Mutating a minibinder against a ChrR-like cupin protein

The target is a ChrR-like cupin domain-containing protein from Olsenella, possibly a single domain of it: MGKSQNGVTVFLPQDLNPAEHVFVSPRSGAKHQAITLHDDPKTGMNVQLTRYEKGMPLSVHTHESGKGMYVLRGTLHTDQGDLPAGSFVWWDAGTPMFHGATAAEDVDVLFIMDGPFDISYTGDVERV

The starting design is a 63-residue minibinder: MKIKISKESAKELLEALEAIRKGEKPKPQEELIELLLEKMDYVKLRFIFVEIIQDGKDYEMEV

The predicted pose of the binder on its target:
Amino acid sequence: MGKSQNGVTVFLPQDLNPAEHVFVSPRSGAKHQAITLHDDPKTGMNVQLTRYEKGMPLSVHTHESGKGMYVLRGTLHTDQGDLPAGSFVWWDAGTPMFHGATAAEDVDVLFIMDGPFDISYTGDVERV
Amino acid sequence: MKIKISKESAKELLEALEAIRKGEKPKPQEELIELLLEKMDYVKLRFIFVEIIQDGKDYEMEV
């Protein structure tokens, strides 16, 4: 885990393996691999290092907070198309979205939400 | 030990989680929320409770 001292928190590369930080979505059964890098109790803003597994289920959803992703490795499959490593996407609060890995490989993202997690699902996305 | 979290329990757990966040006593389910926080951080627990509440299905967790 990261080390915190004097208001500073540091994660070193040995602390940053998302495969060691797994939980399962109650709704979809999808495996989530995420490390919380930052969590601000005042605003609810949070930063995650996230790995989406190839072929994961996709859903159309909205959040009451803004959400962004910087693509660190692989390809992020989204409502805006496939976004290669180095891309950044931001969805304003209330904007319908879907995102995940392609069928071919996992994707790593730096995940930012500017407020507390919430979610409203509107449908599933069929993979073609 | 595995536990089952119903929609009703998830609502209480979310309330307790938010109370802890504010520095308040986690009145509903104090022992359980504190045990869960030893296993998962706030963000992950909020994700899980929000999804259980919305979906209405029971969720199992290891404690």
């Amino acid at each position: 885990m990261g080390k915190s001292q004097n208001g500073v928190t540091v994660f070193l590369p040995q602390d940053l393996n998302p495969a060691e930080h797994v939980f399962v979505s109650p709704r979809s059964g999808a495996k989530h691999q995420a490390i919380t890098l930052h969590d601000d109790p005042k605003t609810g803003m949070n930063v995650q290092l996230t790995r989406y597994e190839k072929g994961m289920p996709l859903s159309v959803h909205t959040h009451e907070s803004g959400k962004g992703m910087y693509v660190l490795r692989g390809t992020l499959h989204t409502d805006q198309g496939d976004l290669p490593a180095g891309s950044f996407v931001w969805w304003d609060a209330g904007t319908p979205m879907f995102h995940g890995a392609t069928a071919a490989e996992d994707v790593d993202v730096l995940f930012i939400m500017d407020g507390p997690f919430d979610i409203s699902y509107t449908g599933d996305v069929e993979r073609v | 030990m595995k536990i089952k979290i119903s929609k009703e329990s998830a609502k209480e757990l979310l309330e307790a989680l938010e109370a802890i966040r504010k520095g308040e006593k986690p009145k509903p389910q104090e022992e359980l929320i504190e045990l869960l926080l030893e296993k998962m951080d706030y963000v992950k627990l909020r994700f899980i409770f929000v999804e259980i509440i919305q979906d209405g299905k029971d969720y199992e967790m290891e404690v």

The binder lays its third helix across the target's strands and loops, near target F23, P26 and F117. Its first helix reaches target D39, and its second strand meets target P26. All structures and binding effects here are computed rather than measured, and may be mistaken. Each variant is compared with the parent, the best design so far.

1. R21I, D41L, F47L and E51L replace a salt bridge to target D39, a hydrogen bond to target T36, a ring against target F23, S25, H32 and F117, and hydrogen bonds to target S25, R27 and Y121, respectively. Predicted recognition of the target is poorer than in the parent. The new side chains still pack but cannot make those polar bonds, and L47 misses target S25 and H32. Either loss could contribute.

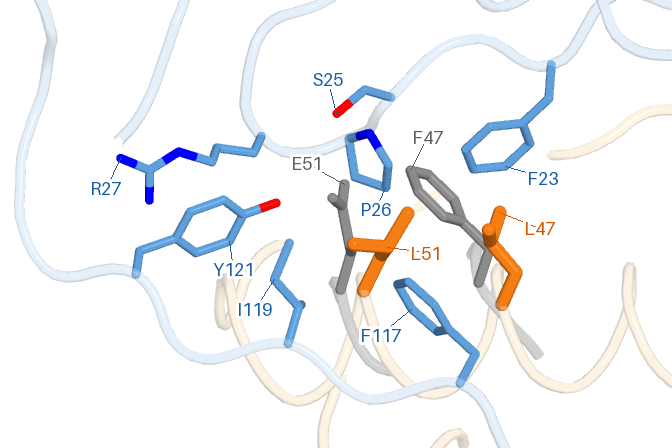
E51L and F47L near target F23, S25, F117 and Y121, with old side chains gray, new ones orange and target residues blue. These views use one predicted model apiece and draw its polar contacts as dashes; a bond that most other predictions lack is treated as absent in the text.

2. R21H comes with K44Q, R46F and E51P. Binder K44 touches target F23 and the A34 backbone, while R46 meets target P116 and F117. In simulations, this variant is predicted to bind far less favorably than the parent. No reliable pose emerges. Proline probably distorts the helix as well as removing the glutamate's bonds.

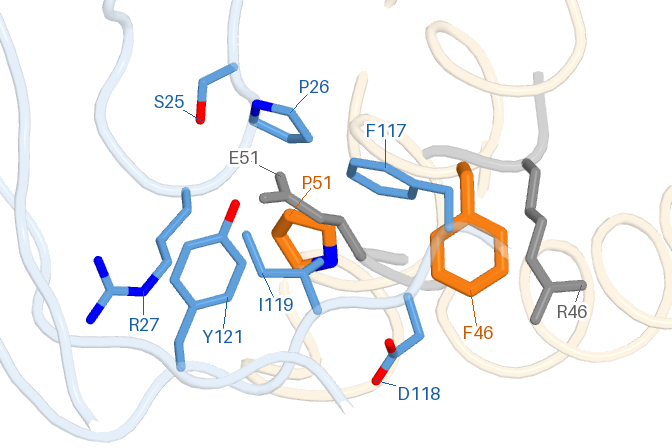
E51P and R46F near target S25, R27 and F117.

3. I33V, L36M, M40L and V50L alter two positions without steady target contact, one that grazes target F23, and a valine against target F117. The binder is predicted to bind more avidly, and this variant becomes the parent. L50 now packs against target D118. Leucine's longer reach may help, though the other mutations could act through the fold.

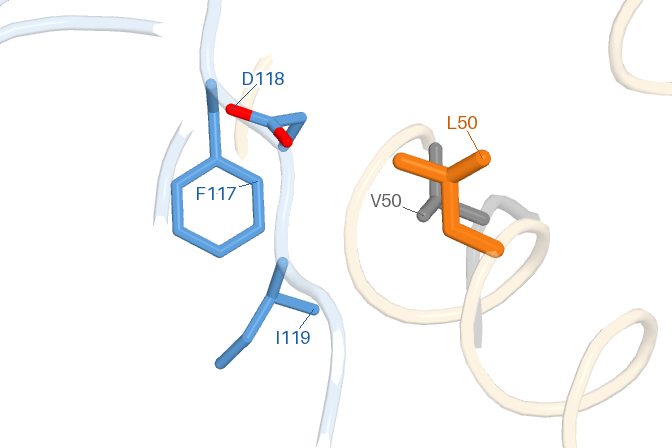
V50L beside target F117, D118 and I119.

4. D41Q, K44F, F47I and E51Y change the binder's partners for target T36, A34, F23 and S25, respectively. They leave a much weaker binder in the prediction, with no dependable pose. Two added rings may crowd the interface, while isoleucine cannot copy the flat face of F47.

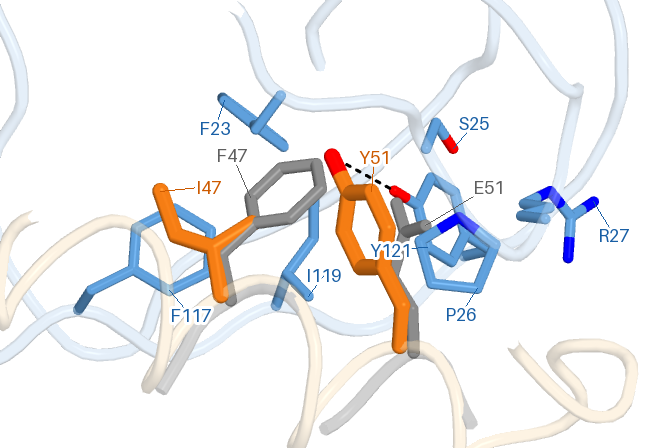
E51Y and F47I near target F23, S25 and Y121.

5. E18I and L35K fall outside the interface, R21H replaces the salt bridge to target D39, and Y42N replaces a ring that only brushes it. Predicted recognition improves, and all four mutations are carried forward. Binder H21 and N42 both hydrogen-bond to target D39, and H21 also packs against target D39 and P41. Compact donors seem to suit this carboxylate, although no mutation is tested alone.

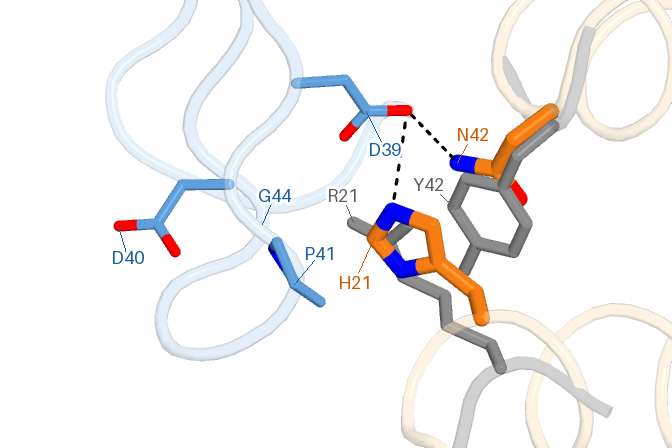
R21H and Y42N around target D39, D40 and P41.

6. V43A, K44E, F47Y and Q54R are combined. Binder V43 packs against target N46, Q48 and F117, K44 and F47 flank target F23, and Q54 bonds to the backbone of target I119 and Y121. Computed binding is far less favorable, and the pose is uncertain. Lost packing, reversed charge or the added hydroxyl could each be responsible.

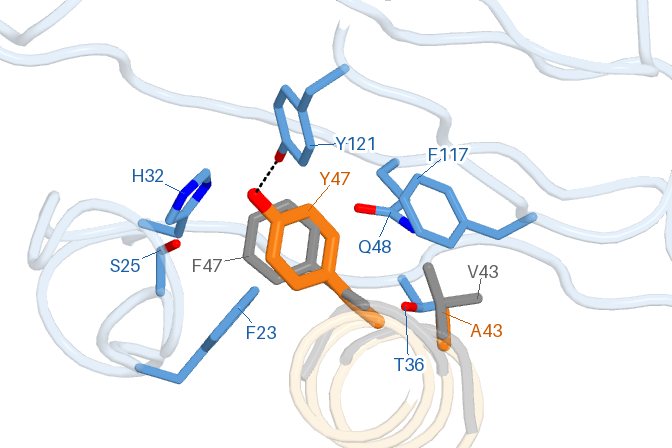
F47Y and V43A near target F23, H32, Q48 and F117.

7. H21R and L50V restore the original residues facing target D39 and F117, while K44N and F47Q alter those on target F23. The binder is expected to bind less avidly. R21 regains its salt bridge and N44 adds a hydrogen bond to target Q48, but Q47 misses target S25 and H32, and V50 misses target D118. The new polar bonds apparently do not repay the lost packing.

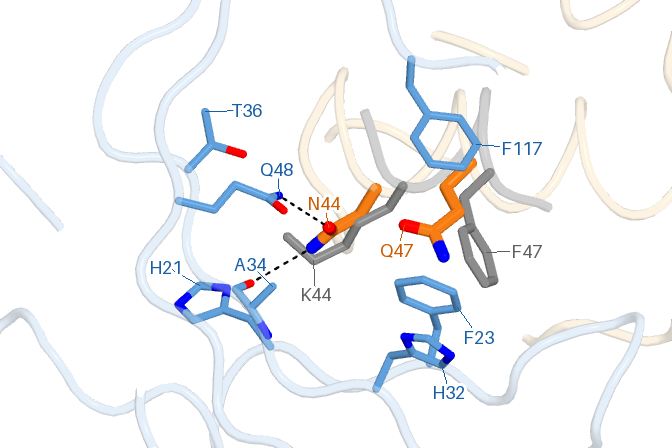
F47Q and K44N near target F23, A34 and Q48.

8. L40I changes a residue skimming target V22 and F23, E51H replaces the partner of target S25, R27 and Y121, and I52L and Y59W alter residues on target P26. The result is a much weaker predicted binder. L52 and W59 still touch target P26. H51 bonds to target Y121 but not to S25 or the R27 backbone, suggesting that imidazole cannot stand in for the carboxylate.

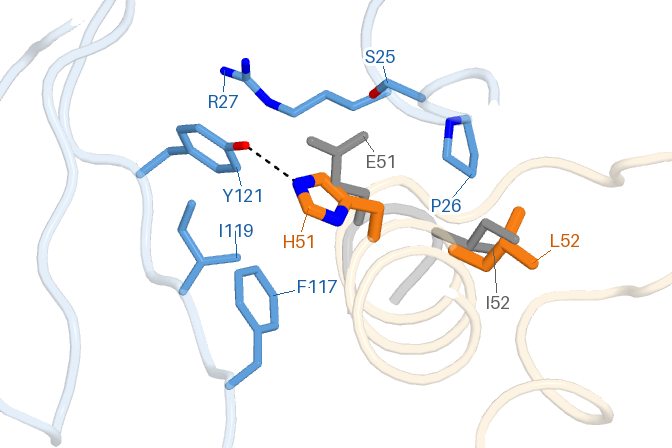
E51H and I52L near target S25, P26 and Y121.

9. D41A, R46A and E51A remove side chains that meet target T36, F117 and S25, respectively, and F47W enlarges the ring on target F23. Computed recognition is far poorer, and no pose can be trusted. The alanines give up side-chain hydrogen bonds and packing, which a larger ring presumably cannot replace.

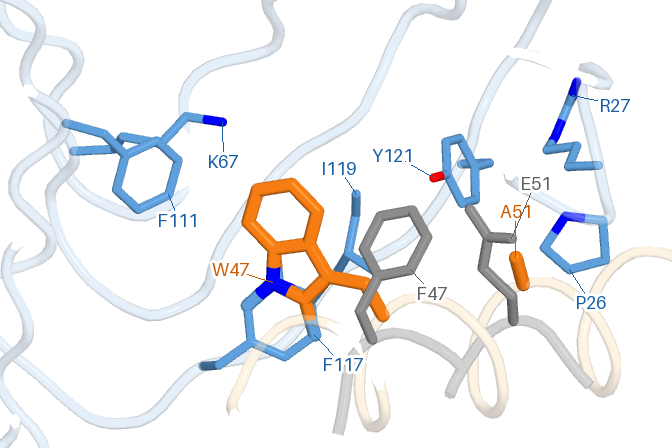
F47W and E51A with target P26, F117 and Y121.

10. K4T, away from the target, joins H21R at target D39, L50I at target F117 and D118, and Y59F at target P26. In simulations, predicted binding is far less favorable. The binder shifts: R21 forms a salt bridge with target D39, but binder D41 and N42 lose their hydrogen bonds to target T36 and D39. In this combination, the longer arginine may disturb this end of the interface.

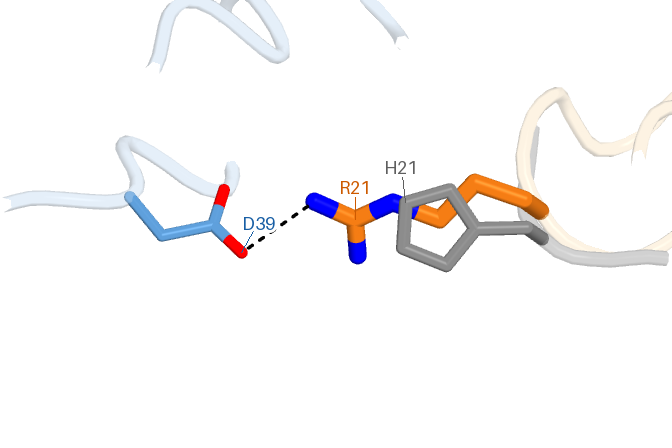
H21R beside target D39, with the old binder superimposed on the new pose.

11. L50I and Y59F return, now with S9E, outside the interface, and Q54E, at the backbone of target I119 and Y121. The binder is expected to bind about as before, so the parent stays. I50 and F59 keep their contacts, whereas E54 only grazes target I119. The bonds from Q54 thus seem dispensable here, and suspicion in variant 10 moves toward its other mutations.

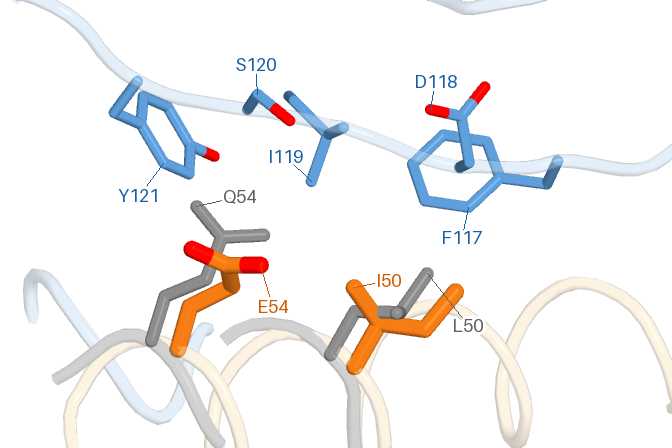
L50I and Q54E along target F117, D118, I119 and Y121.

12. L40E, N42E, F47N and E51S replace a light touch on target V22 and F23, a donor to target D39, the ring on target F23 and the partner of target S25 and Y121. They leave a much weaker predicted binder, without a credible pose. E42 would probably repel target D39, and the two smaller residues may leave gaps.

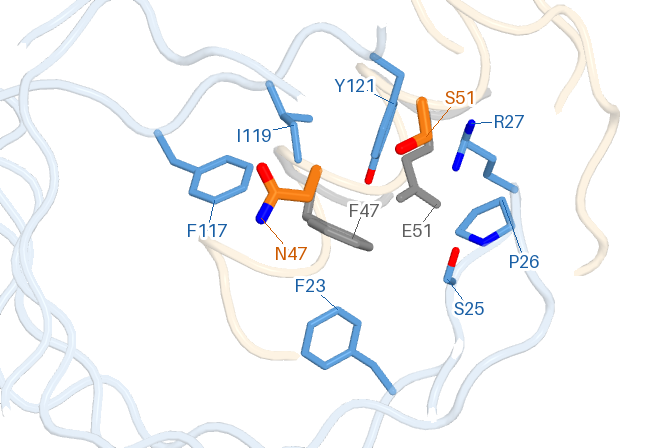
F47N and E51S near target F23, S25 and Y121, with the variant superimposed on the earlier pose.

13. L40M, at the edge of target F23, accompanies E51Q, at target S25, R27 and Y121, and I52E and Y59P, both at target P26. Predicted recognition is far poorer, and the pose is unresolved. Glutamine lacks the glutamate's charge, but lost hydrophobic cover on target P26 or a proline in the binder's strand could matter as much.

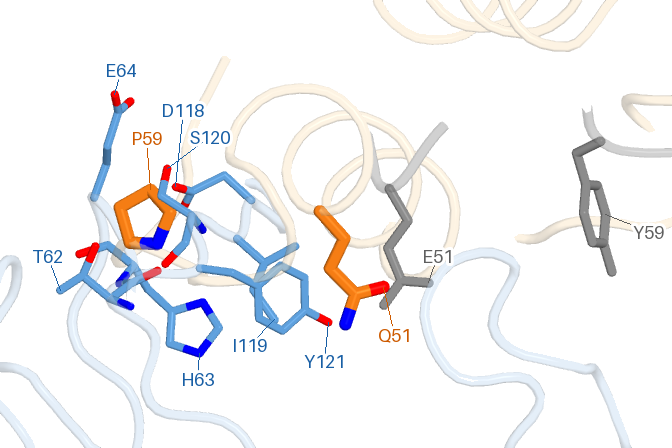
E51Q and Y59P with target H63, I119 and Y121, the variant superimposed on the earlier pose.

14. M1G, K4T and S9L lie away from the target, and Y59W replaces the tyrosine on target P26. This variant is predicted to bind more favorably and becomes the parent. W59 packs against target V24 as well as P26. Its broader ring plausibly helps, though it does not rescue variant 8 and the distant mutations may contribute. The presence of K4T also points toward H21R as the problem in variant 10.

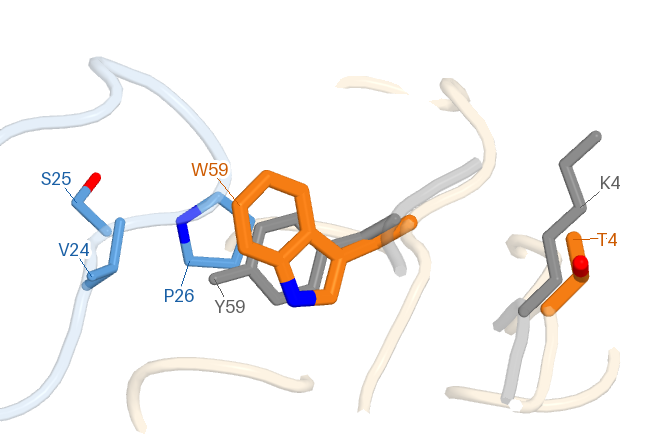
Y59W and K4T, with target V24, S25 and P26.

15. H21Y, L50I, E51F and D55G change residues that meet target D39, D118, S25 and, faintly, R27, respectively. The binder is predicted to bind far less avidly, and no convincing pose is found. Since variant 11 tolerates L50I, likelier causes are the lost carboxylate at 51, the bulk at 21 or a helix loosened by glycine.

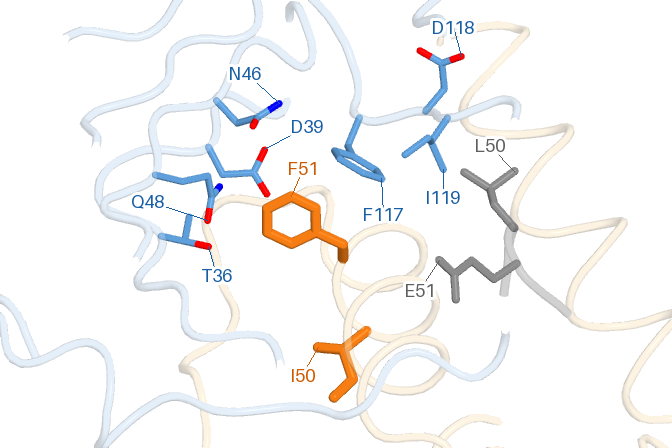
E51F and L50I with target F117, D118 and I119, the variant superimposed on the earlier pose.

16. H21R, K44Q, Q54K and W59Y alter the partners of target D39, of F23 and A34, of I119 and Y121, and of V24 and P26. They leave a much weaker predicted binder. R21 makes its salt bridge, Q44 keeps the lysine's contacts, and K54 trades target Y121 for S120. Y59 misses target V24, and binder V43 loses target Q48 and F117. Reduced packing may contribute, but the contacts do not fully explain so large a drop.

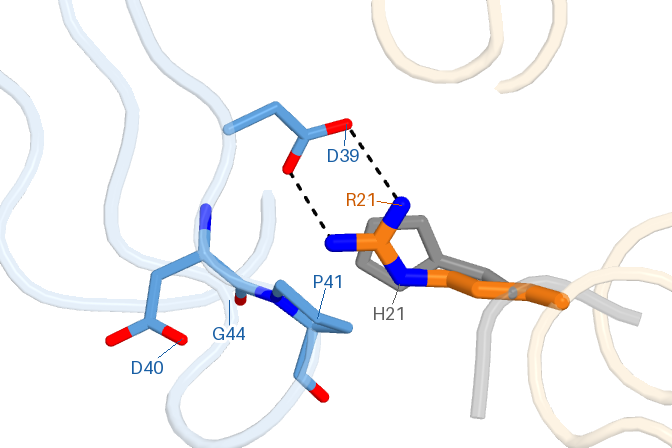
H21R beside target D39, D40 and P41.

The best design is variant 14, which also carries the mutations of variants 3 and 5. It is predicted to bind far better than the starting design, with a confidently modelled interface: GKITISKELAKELLEALIAIHKGEKPKPQEELVEKMLEKLDNVKLRFIFLEIIQDGKDWEMEV

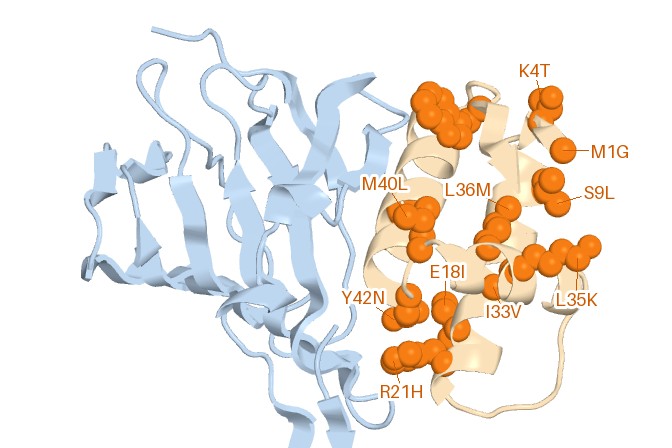
The final complex, with the target pale blue, the binder pale orange and side chains that differ from the start as orange spheres.

The predictions favor an interface carried by the binder's third helix. Position 47 suits phenylalanine, spanning target F23, S25, H32 and F117. Position 51 suits glutamate, accepting hydrogen bonds from target S25, Y121 and the R27 backbone. Position 44 suits lysine, against target F23 and A34. Every variant that changes any of these fares worse, though always with other mutations present.

Around this core, the models favor compact hydrogen-bond donors for target D39 (binder H21 and N42), aspartate at 41 for target T36, and arginine at 46 for target F117. Hydrophobic packing comes from valine at 43, leucine or isoleucine at 50, and I48, I52 and W59 over target P26. The predictions argue against arginine at 21, an acid facing target D39, prolines within the binder's helix or strand, and trading the ring at 47 for a polar side chain.